Side-chain replacements in a minibinder against a Cetobacterium glutaredoxin family protein

The target is a glutaredoxin family protein from Cetobacterium: MKIILFTLPTCKYCIPAKELLNDRKDIKIINLESHEELAIKYGIRSVPTLIEERCNEFKSYVGLDQIQEFIKKNTYSKPCCKDN

The starting design is a minibinder of 79 residues: PKKRMEELIEELKNLIEKYPEDKGQDYSLLYVLLKKGSKKYIPFAREIFEDIIKEIEDEEIKEEIKKIFEEIIEIIENN

Predicted starting complex, target first:
Amino acid sequence: MKIILFTLPTCKYCIPAKELLNDRKDIKIINLESHEELAIKYGIRSVPTLIEERCNEFKSYVGLDQIQEFIKKNTYSKPCCKDN
Amino acid sequence: PKKRMEELIEELKNLIEKYPEDKGQDYSLLYVLLKKGSKKYIPFAREIFEDIIKEIEDEEIKEEIKKIFEEIIEIIENN
Repeated sequence: MKIILFTLPTCKYCIPAKELLNDRKDIKIINLESHEELAIKYGIRSVPTLIEERCNEFKSYVGLDQIQEFIKKNTYSKPCCKDN
Repeated sequence: PKKRMEELIEELKNLIEKYPEDKGQDYSLLYVLLKKGSKKYIPFAREIFEDIIKEIEDEEIKEEIKKIFEEIIEIIENN
């Protein structure tokens, strides 16, 4: 499982999103300015958007409200297709 | 033509931003995709644009925004 936060430099809600996730070292932050192909891959229409990806499936948390719901789940990234 | 397209994108941005989104999200990815000027992004940019305009209730402003967007698309398609 991968956890990716998609952002843009000029996005006013992206700063609070990064602050909410600041203590999380398992989240990769990607600037879409140089990664437009990833926006298409994950269907990113707005920022900030958090993607939780597992085994070629993904769930989107769009905007601050949904990112807060992700945090409440207290989910951490794990290797795909493994039960420990 | 690229300079003209960038002026149109800025005008589009200024009009859209008069209608701020209050759901903690930002549609500025549209402007990034348009600035790239690649035909391959046009279908995706249209999807984002449709999301933006359905939140706008003023039909006169929607029509103005649509005209600017389509002029940008025409420049991309002809270059």

The site has three parts. A binder loop lies along target residues Cys11, Tyr13, Ser46, Val47 and Leu64, with several hydrogen bonds involving backbone atoms. The binder's second helix meets the target's hydrophobic Leu8, Leu32 and Ile44 and acidic Glu33 and Glu36. Its third helix covers target Ala39 and Ile40 and flanks target Arg45 with two carboxylates.

All structures and binding effects described here are computed, not measured. Each variant is made from, and compared with, the best design so far, called the reference. Residues belong to the binder unless assigned to the target.

1. The first variant has arginine in place of Lys2, which has no stable target contact, and tyrosine in place of Val32, which rests against target Leu8 and Glu33. It is predicted to bind more tightly than the starting design and becomes the reference. Tyr32 lies against target Glu33 and Glu36 and hydrogen-bonds to that Glu36 and the backbone of target Ser34, while the binder loop gains hydrogen bonds to the target backbone. Arg2 makes no lasting contact, so the likelier contributor is tyrosine, whose ring and hydroxyl suit a polar surface, although it is not tested alone.

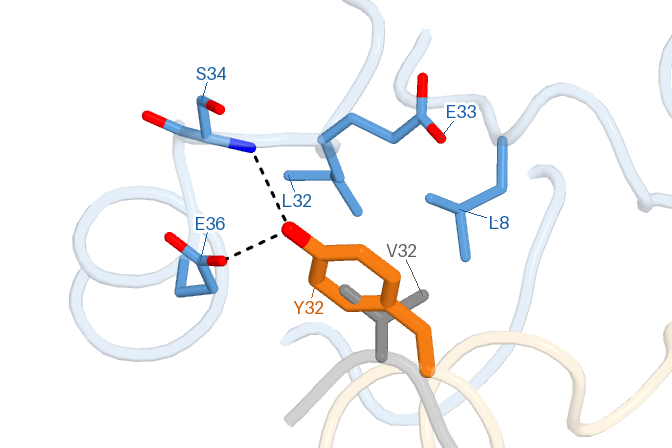
Tyrosine in place of Val32 near target Leu8, Glu33, Ser34 and Glu36, with the old side chain gray, the new one orange and target residues blue. Only one of the repeated predictions is pictured each time, with dashes for its possible hydrogen bonds; the text follows the consensus of the predictions, so the two can differ.

2. Aspartate stands in place of Glu47, which forms a salt bridge with target Arg45, and lysine in place of Ile48, which leans on the same arginine. The prediction is a far worse binder, and the reference stands. Asp47 loses the bridge, probably for lack of reach, and Lys48 brings a positive charge close to the arginine. Both could contribute.

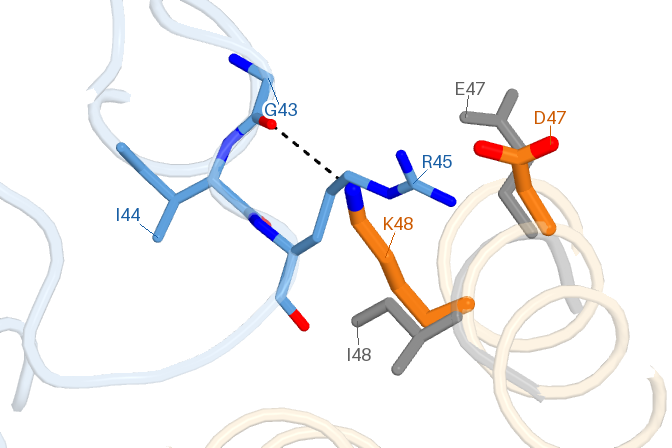
Aspartate in place of Glu47 and lysine in place of Ile48, with target Gly43, Ile44 and Arg45.

3. The loop receives tyrosine in place of Lys23 and phenylalanine in place of Asp26. Lys23 pairs its backbone with target Leu64 and Asp65, while Asp26 touches target Cys11 and hydrogen-bonds to the backbone of target Lys12 and Val47. With these replacements, binding is expected to fall sharply, and neither is kept. Tyr23 has no stable contact, Phe26 only grazes target Arg45 and Ser46, and Gly24, Gln25 and Tyr27 all lose interactions. The bulky rings appear to dislodge the loop.

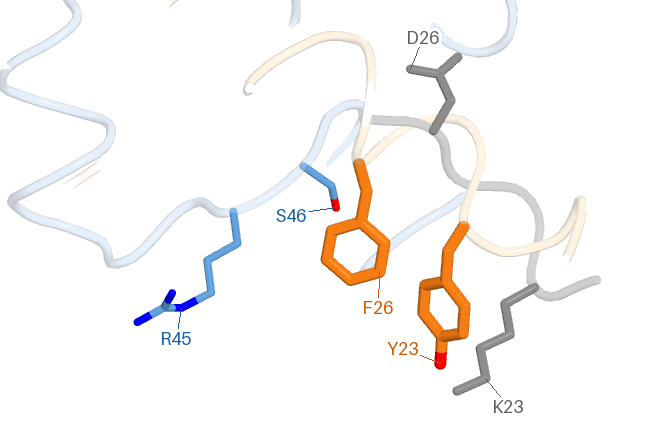
Phenylalanine in place of Asp26 and tyrosine in place of Lys23, with target Arg45 and Ser46 and the old binder superimposed on the new pose.

4. This variant has glutamate in place of Asp26, which bonds to the target backbone, and lysine in place of Glu47, a partner of target Arg45. Modelling suggests poorer binding, so the reference is retained. Glu26 preserves the aspartate's contacts, although Ser28 loses its hydrogen bond to the backbone of target Thr10. Lys47 touches the arginine but cannot form a salt bridge with it. The charge reversal is a plausible cause, as is a small shift around the longer Glu26.

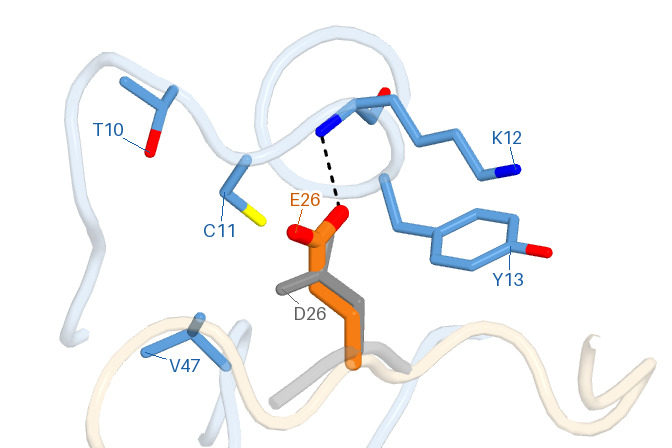
Glutamate in place of Asp26, with target Thr10, Cys11, Lys12 and Val47.

5. Asparagine is put in place of Tyr32, which engages target Glu33, Ser34 and Glu36, and tryptophan in place of Glu47, which pairs with target Arg45. The variant is predicted to bind less tightly than the reference and is set aside. Asn32 scarcely reaches the target, and Trp47 exchanges a salt bridge for packing against target Gly43 and Arg45. That added surface apparently cannot offset the lost polar interactions.

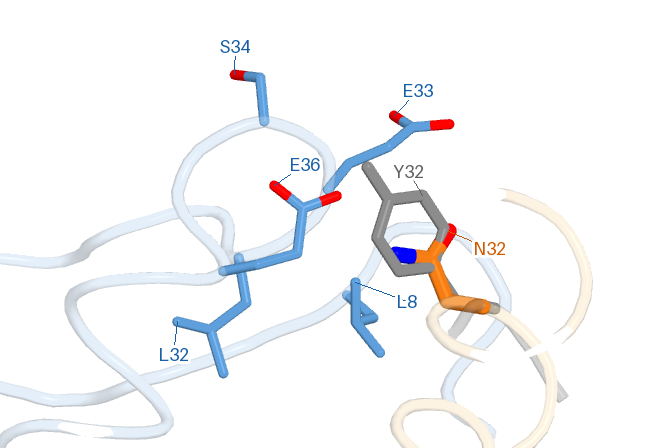
Asparagine in place of Tyr32, with target Leu32, Glu33, Ser34 and Glu36.

6. Phenylalanine in place of Asp26, the loop's link to target Lys12 and Val47, accompanies tryptophan in place of Phe44, which covers target Ala39 and Ile40. The computed result is a worse binder, which is not carried forward. Trp44 keeps that packing, adds target Glu36 and hydrogen-bonds to the backbone of target Ile44. Phe26, however, touches only target Ser46, and the loop's backbone bonds to target Val47, Leu64 and Asp65 disappear. These losses may mask any benefit from tryptophan.

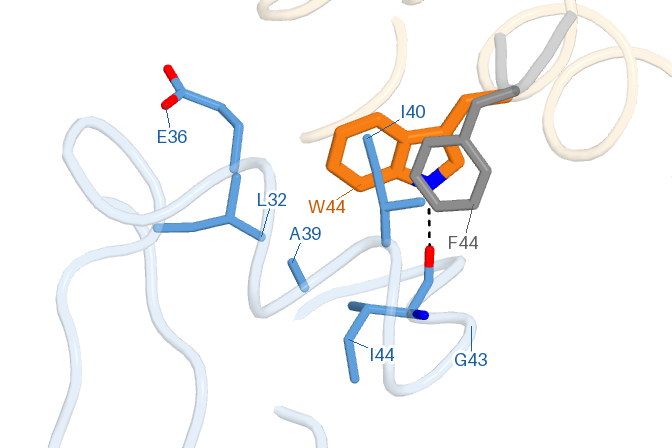
Tryptophan in place of Phe44, with target Glu36, Ala39, Ile40 and Ile44.

7. The third helix takes asparagine in place of Tyr41, which lies on target Glu36 and Ile40, and tyrosine in place of Ile48, beside target Arg45. If both are applied, predicted binding drops steeply, so the reference stays. Tyr48 touches target Ile44 and Arg45 and bonds to the former's backbone, but Asn41 merely brushes target Glu36. Losing the ring over target Ile40 is the more evident explanation, though a cost from Tyr48 cannot be excluded.

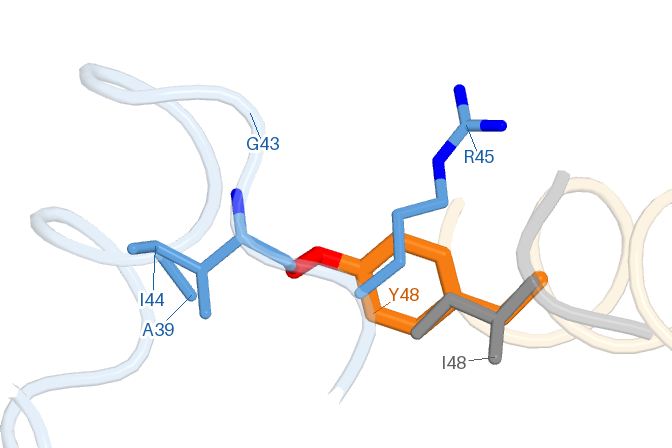
Tyrosine in place of Ile48, with target Ala39, Gly43, Ile44 and Arg45.

8. Histidine in place of Tyr32 and arginine in place of Leu33 alter two residues that contact target Glu36. The calculation points to poorer binding, and both are dropped. His32 retains only packing against target Glu33. Arg33 bonds to the backbone of target Ile44 without pairing with a glutamate, and Glu47 loses its bridge to target Arg45. Reduced contact with target Glu36 probably contributes.

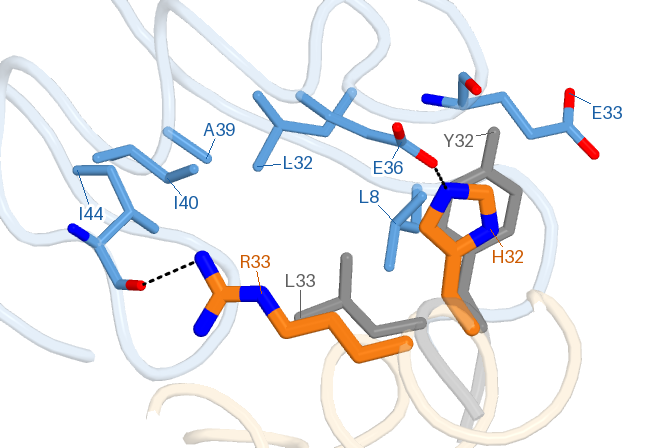
Histidine in place of Tyr32 and arginine in place of Leu33, with target Glu33, Glu36 and Ile44.

9. Tyrosine is introduced in place of Gln25, which touches and hydrogen-bonds to target Ser46, with valine in place of Ile52, which has no persistent target contact. This variant is predicted to bind more tightly and becomes the reference. Tyr25 spreads across target Ser46, Val62 and Gly63, and Tyr41 gains a hydrogen bond to target Glu37. The ring's broader coverage may outweigh the loss of Lys23's backbone bonds and of Asp26's contact with target Cys11, although an indirect effect of Val52 remains possible.

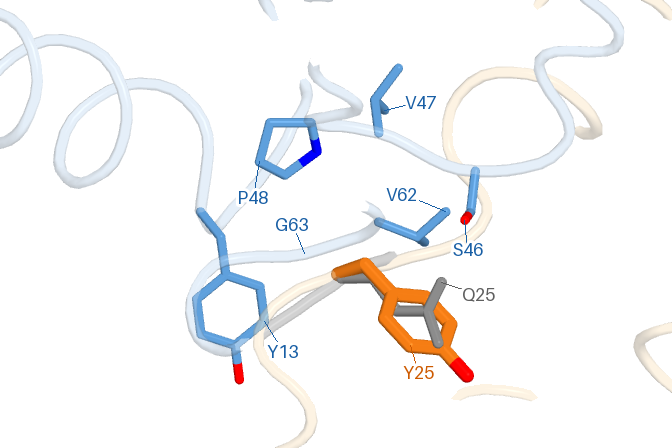
Tyrosine in place of Gln25, with target Ser46, Val62 and Gly63.

10. Leucine appears in place of both Asp22, which grazes target Tyr13, and Asp26, which bonds to the backbone of target Lys12 and Val47. The prediction is a much worse binder, and the reference is unchanged. The variant cannot be placed reliably on the target, so its contacts are unknown. A need for aspartate at position 26 would fit the earlier variants.

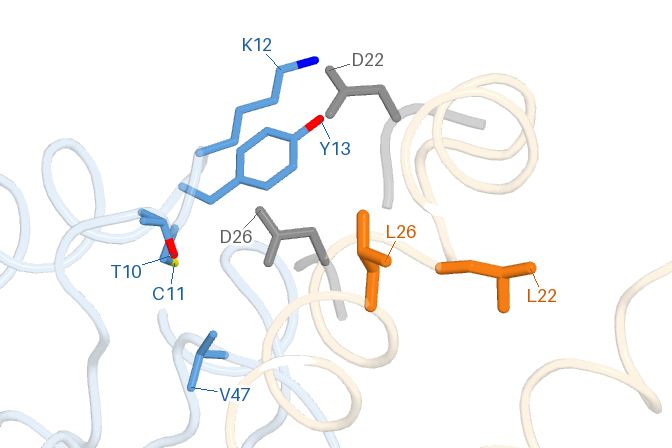
Leucine in place of Asp22 and Asp26, superimposed on the earlier design's pose, with target Cys11, Lys12, Tyr13 and Val47.

11. Lysine in place of Asp22, at the edge of target Tyr13, comes with isoleucine in place of Leu29, which sits among target Leu8, Leu32, Ile44 and Arg45. With this pair, binding is expected to stay about level, and the reference is kept. Lys22 has no stable contact, and Ile29 trades target Leu32 and Ile44 for target Ala39. The patch seems to accept either aliphatic shape.

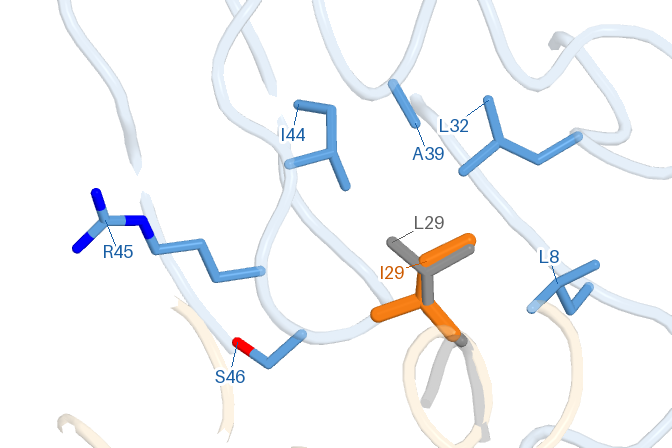
Isoleucine in place of Leu29, with target Leu8, Leu32, Ala39, Ile44 and Arg45.

12. Serine stands in place of Pro1, which makes no lasting target contact, and arginine in place of Lys36, which lies against target Glu36 in a salt bridge. Modelling suggests better binding, and this variant becomes the reference. Arg36 keeps the bridge without the packing, and Ser1 gains no partner. A guanidinium group may pair more favorably with the carboxylate, but the contacts do not explain the gain.

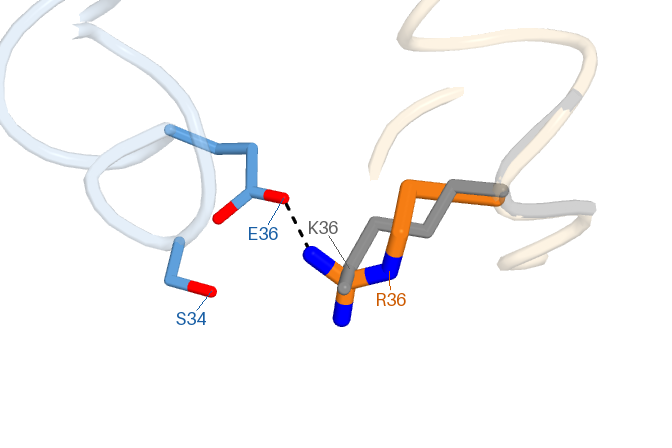
Arginine in place of Lys36, with target Ser34 and Glu36.

13. Arginine in place of Met5 and leucine in place of Ile53 change two helical positions without stable target contacts. The variant is predicted to bind about as tightly as the reference, which is retained. Neither new residue engages the target, and an added contact between Tyr41 and target Glu37 appears to matter little.

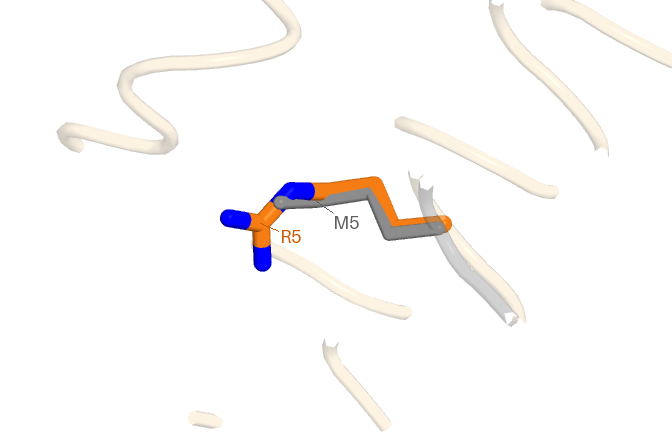
Arginine in place of Met5, with no target residue near enough to draw.

14. Phenylalanine is put in place of Leu12 in the first helix and lysine in place of Glu74 in the fourth, both outside the interface. The computed result is essentially no change in binding, and neither is adopted. Both new side chains also lack target contacts, which probably accounts for the result.

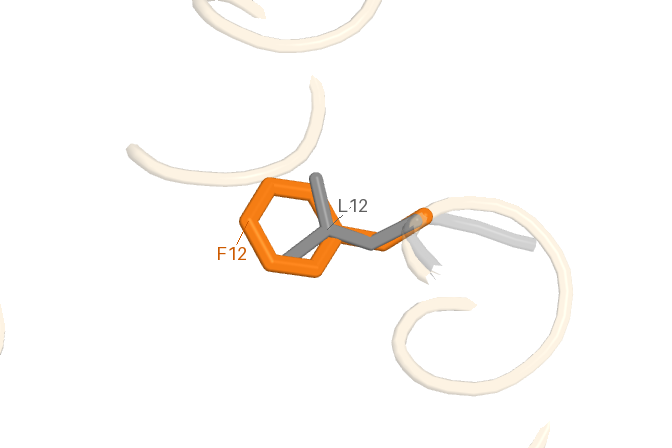
Phenylalanine in place of Leu12, with no target residue close enough to show.

15. Leucine in place of Asp26, the partner of target Lys12 and Val47, is combined with tyrosine in place of Ser28, which touches target Leu8 and hydrogen-bonds to the backbone and side chain of target Thr10. With both applied, predicted binding falls greatly, and the reference holds. No dependable binding geometry emerges. Small polar residues may be needed this close to the target backbone, but the two effects cannot be separated.

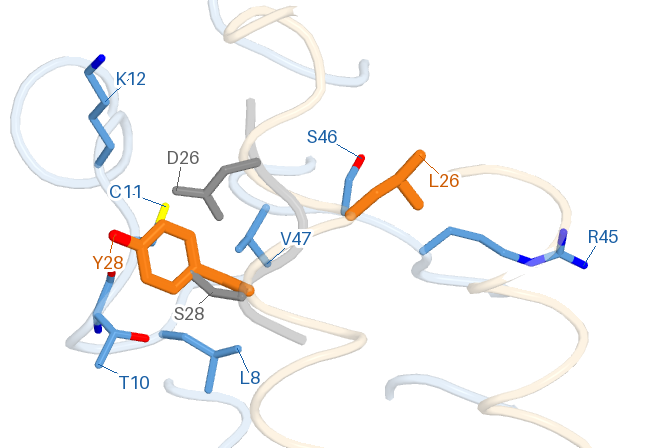
Leucine in place of Asp26 and tyrosine in place of Ser28, superimposed on the earlier design's pose, with target Leu8, Thr10, Lys12 and Val47.

16. Methionine stands in place of both Tyr32, which engages target Glu33, Ser34 and Glu36, and Phe44, which covers target Ala39 and Ile40. The calculation indicates far poorer binding, and the variant is discarded. Both methionines preserve much of the packing, but Met32 lacks the tyrosine's hydrogen bonds, and Leu33 loses contact with target Glu36. Flexible chains seem to substitute poorly for one or both rings.

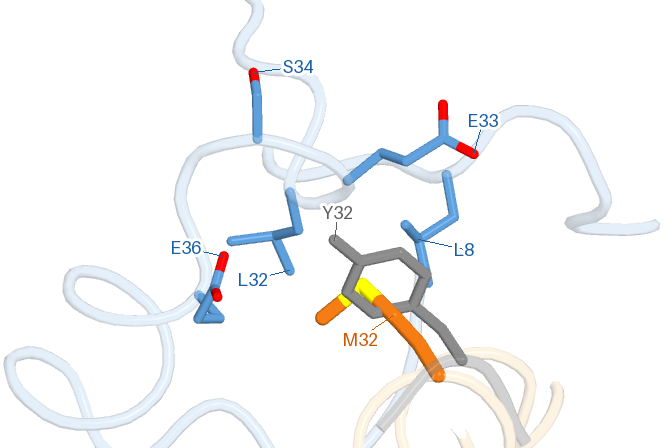
Methionine in place of Tyr32, with target Leu32, Glu33, Ser34 and Glu36.

17. Arginine in place of Glu7 and lysine in place of Pro43 add positive charge at positions with no persistent target contact. This variant is expected to bind about as tightly as the reference and is not taken forward. Neither residue finds a target partner, suggesting that charge at these positions has little influence.

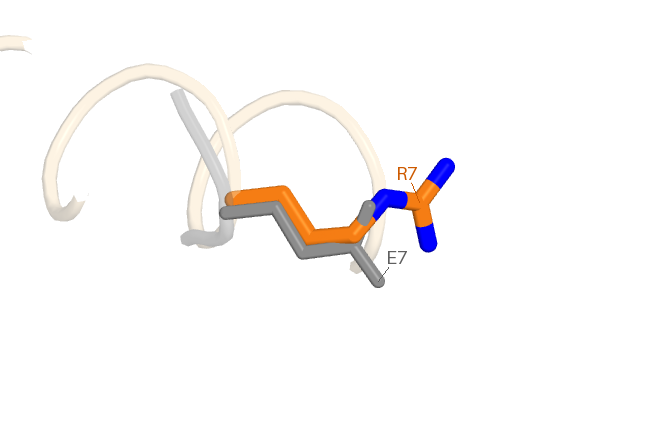
Arginine in place of Glu7, with no target residue within drawing distance.

18. Glutamine returns in place of Tyr25, which covers target Ser46, Val62 and Gly63, alongside glycine in place of Tyr32, which contacts target Glu33, Ser34 and Glu36. The prediction is a far worse binder, so both tyrosines stay. Gln25 bonds to target Ser46 and touches target Val62, but Gly32 makes almost no contact, and Ser28 loses its bonds to target Thr10. Lost aromatic surface is the probable cause, and glycine may also loosen the second helix.

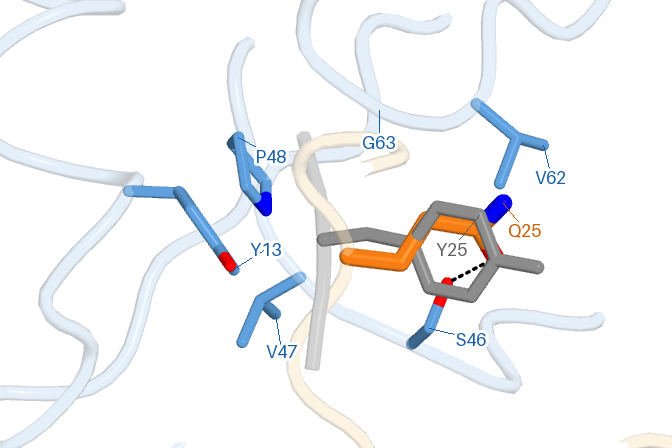
Glutamine in place of Tyr25, with target Ser46, Val62 and Gly63.

19. Methionine is put in place of Tyr27, which rests on target Ser46, and asparagine in place of Asp51, which forms a salt bridge with target Arg45. With these replacements, binding is expected to decline, and the reference remains. Met27 still touches the serine, while Asn51 touches and hydrogen-bonds to the arginine without a complementary charge. The missing bridge is a likely cause, although Ser28 also loses a hydrogen bond to target Thr10.

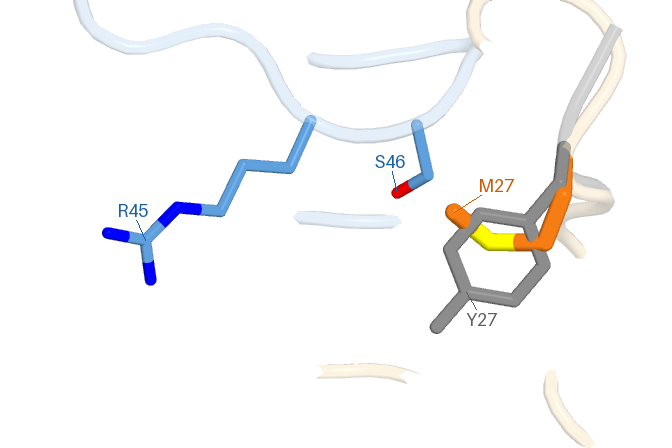
Methionine in place of Tyr27, with target Arg45 and Ser46.

The best design overall is variant 12: SRKRMEELIEELKNLIEKYPEDKGYDYSLLYYLLKRGSKKYIPFAREIFEDVIKEIEDEEIKEEIKKIFEEIIEIIENN

It differs from the start by Ser1, Arg2, Tyr25, Tyr32, Arg36 and Val52. It is predicted to bind far better than the starting design, and its interface is modelled with confidence.

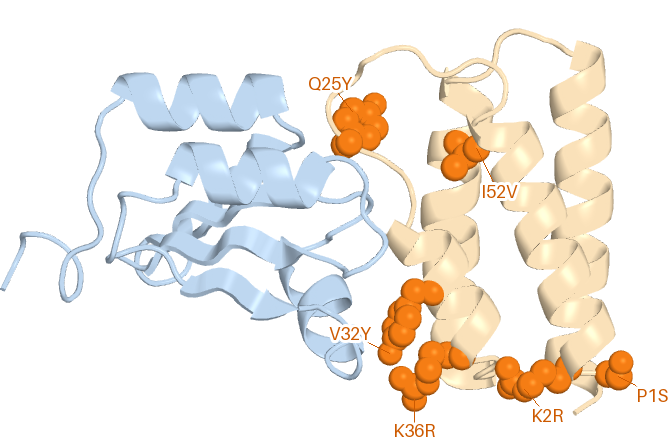
The final complex, with the target pale blue, the binder pale orange and side chains that differ from the start as orange spheres.

Because replacements come in pairs, preferences at single positions remain inferences. Along the target's loops, the predictions favor compact polar residues: Asp26 for the backbone of target Lys12 and Val47, and Ser28 for target Thr10. They favor tyrosine at position 25, over target Val62 and Gly63, and at position 32, where it combines packing with hydrogen bonds to target Ser34 and Glu36. The hydrophobic surface suits leucine or isoleucine at position 29, with the rings of Tyr41 and Phe44 around target Ile40. Charges are best matched locally, with Arg36 and Lys40 opposite target Glu36 and Glu37, and Glu47 and Asp51 joining the nonpolar Ile48 around target Arg45.

The predictions disfavor hydrophobic residues at position 26, loss of the tyrosine at 32 or 41, and positive charge or lost salt bridges beside target Arg45. The variants confined to positions outside the interface leave predicted binding about where it was.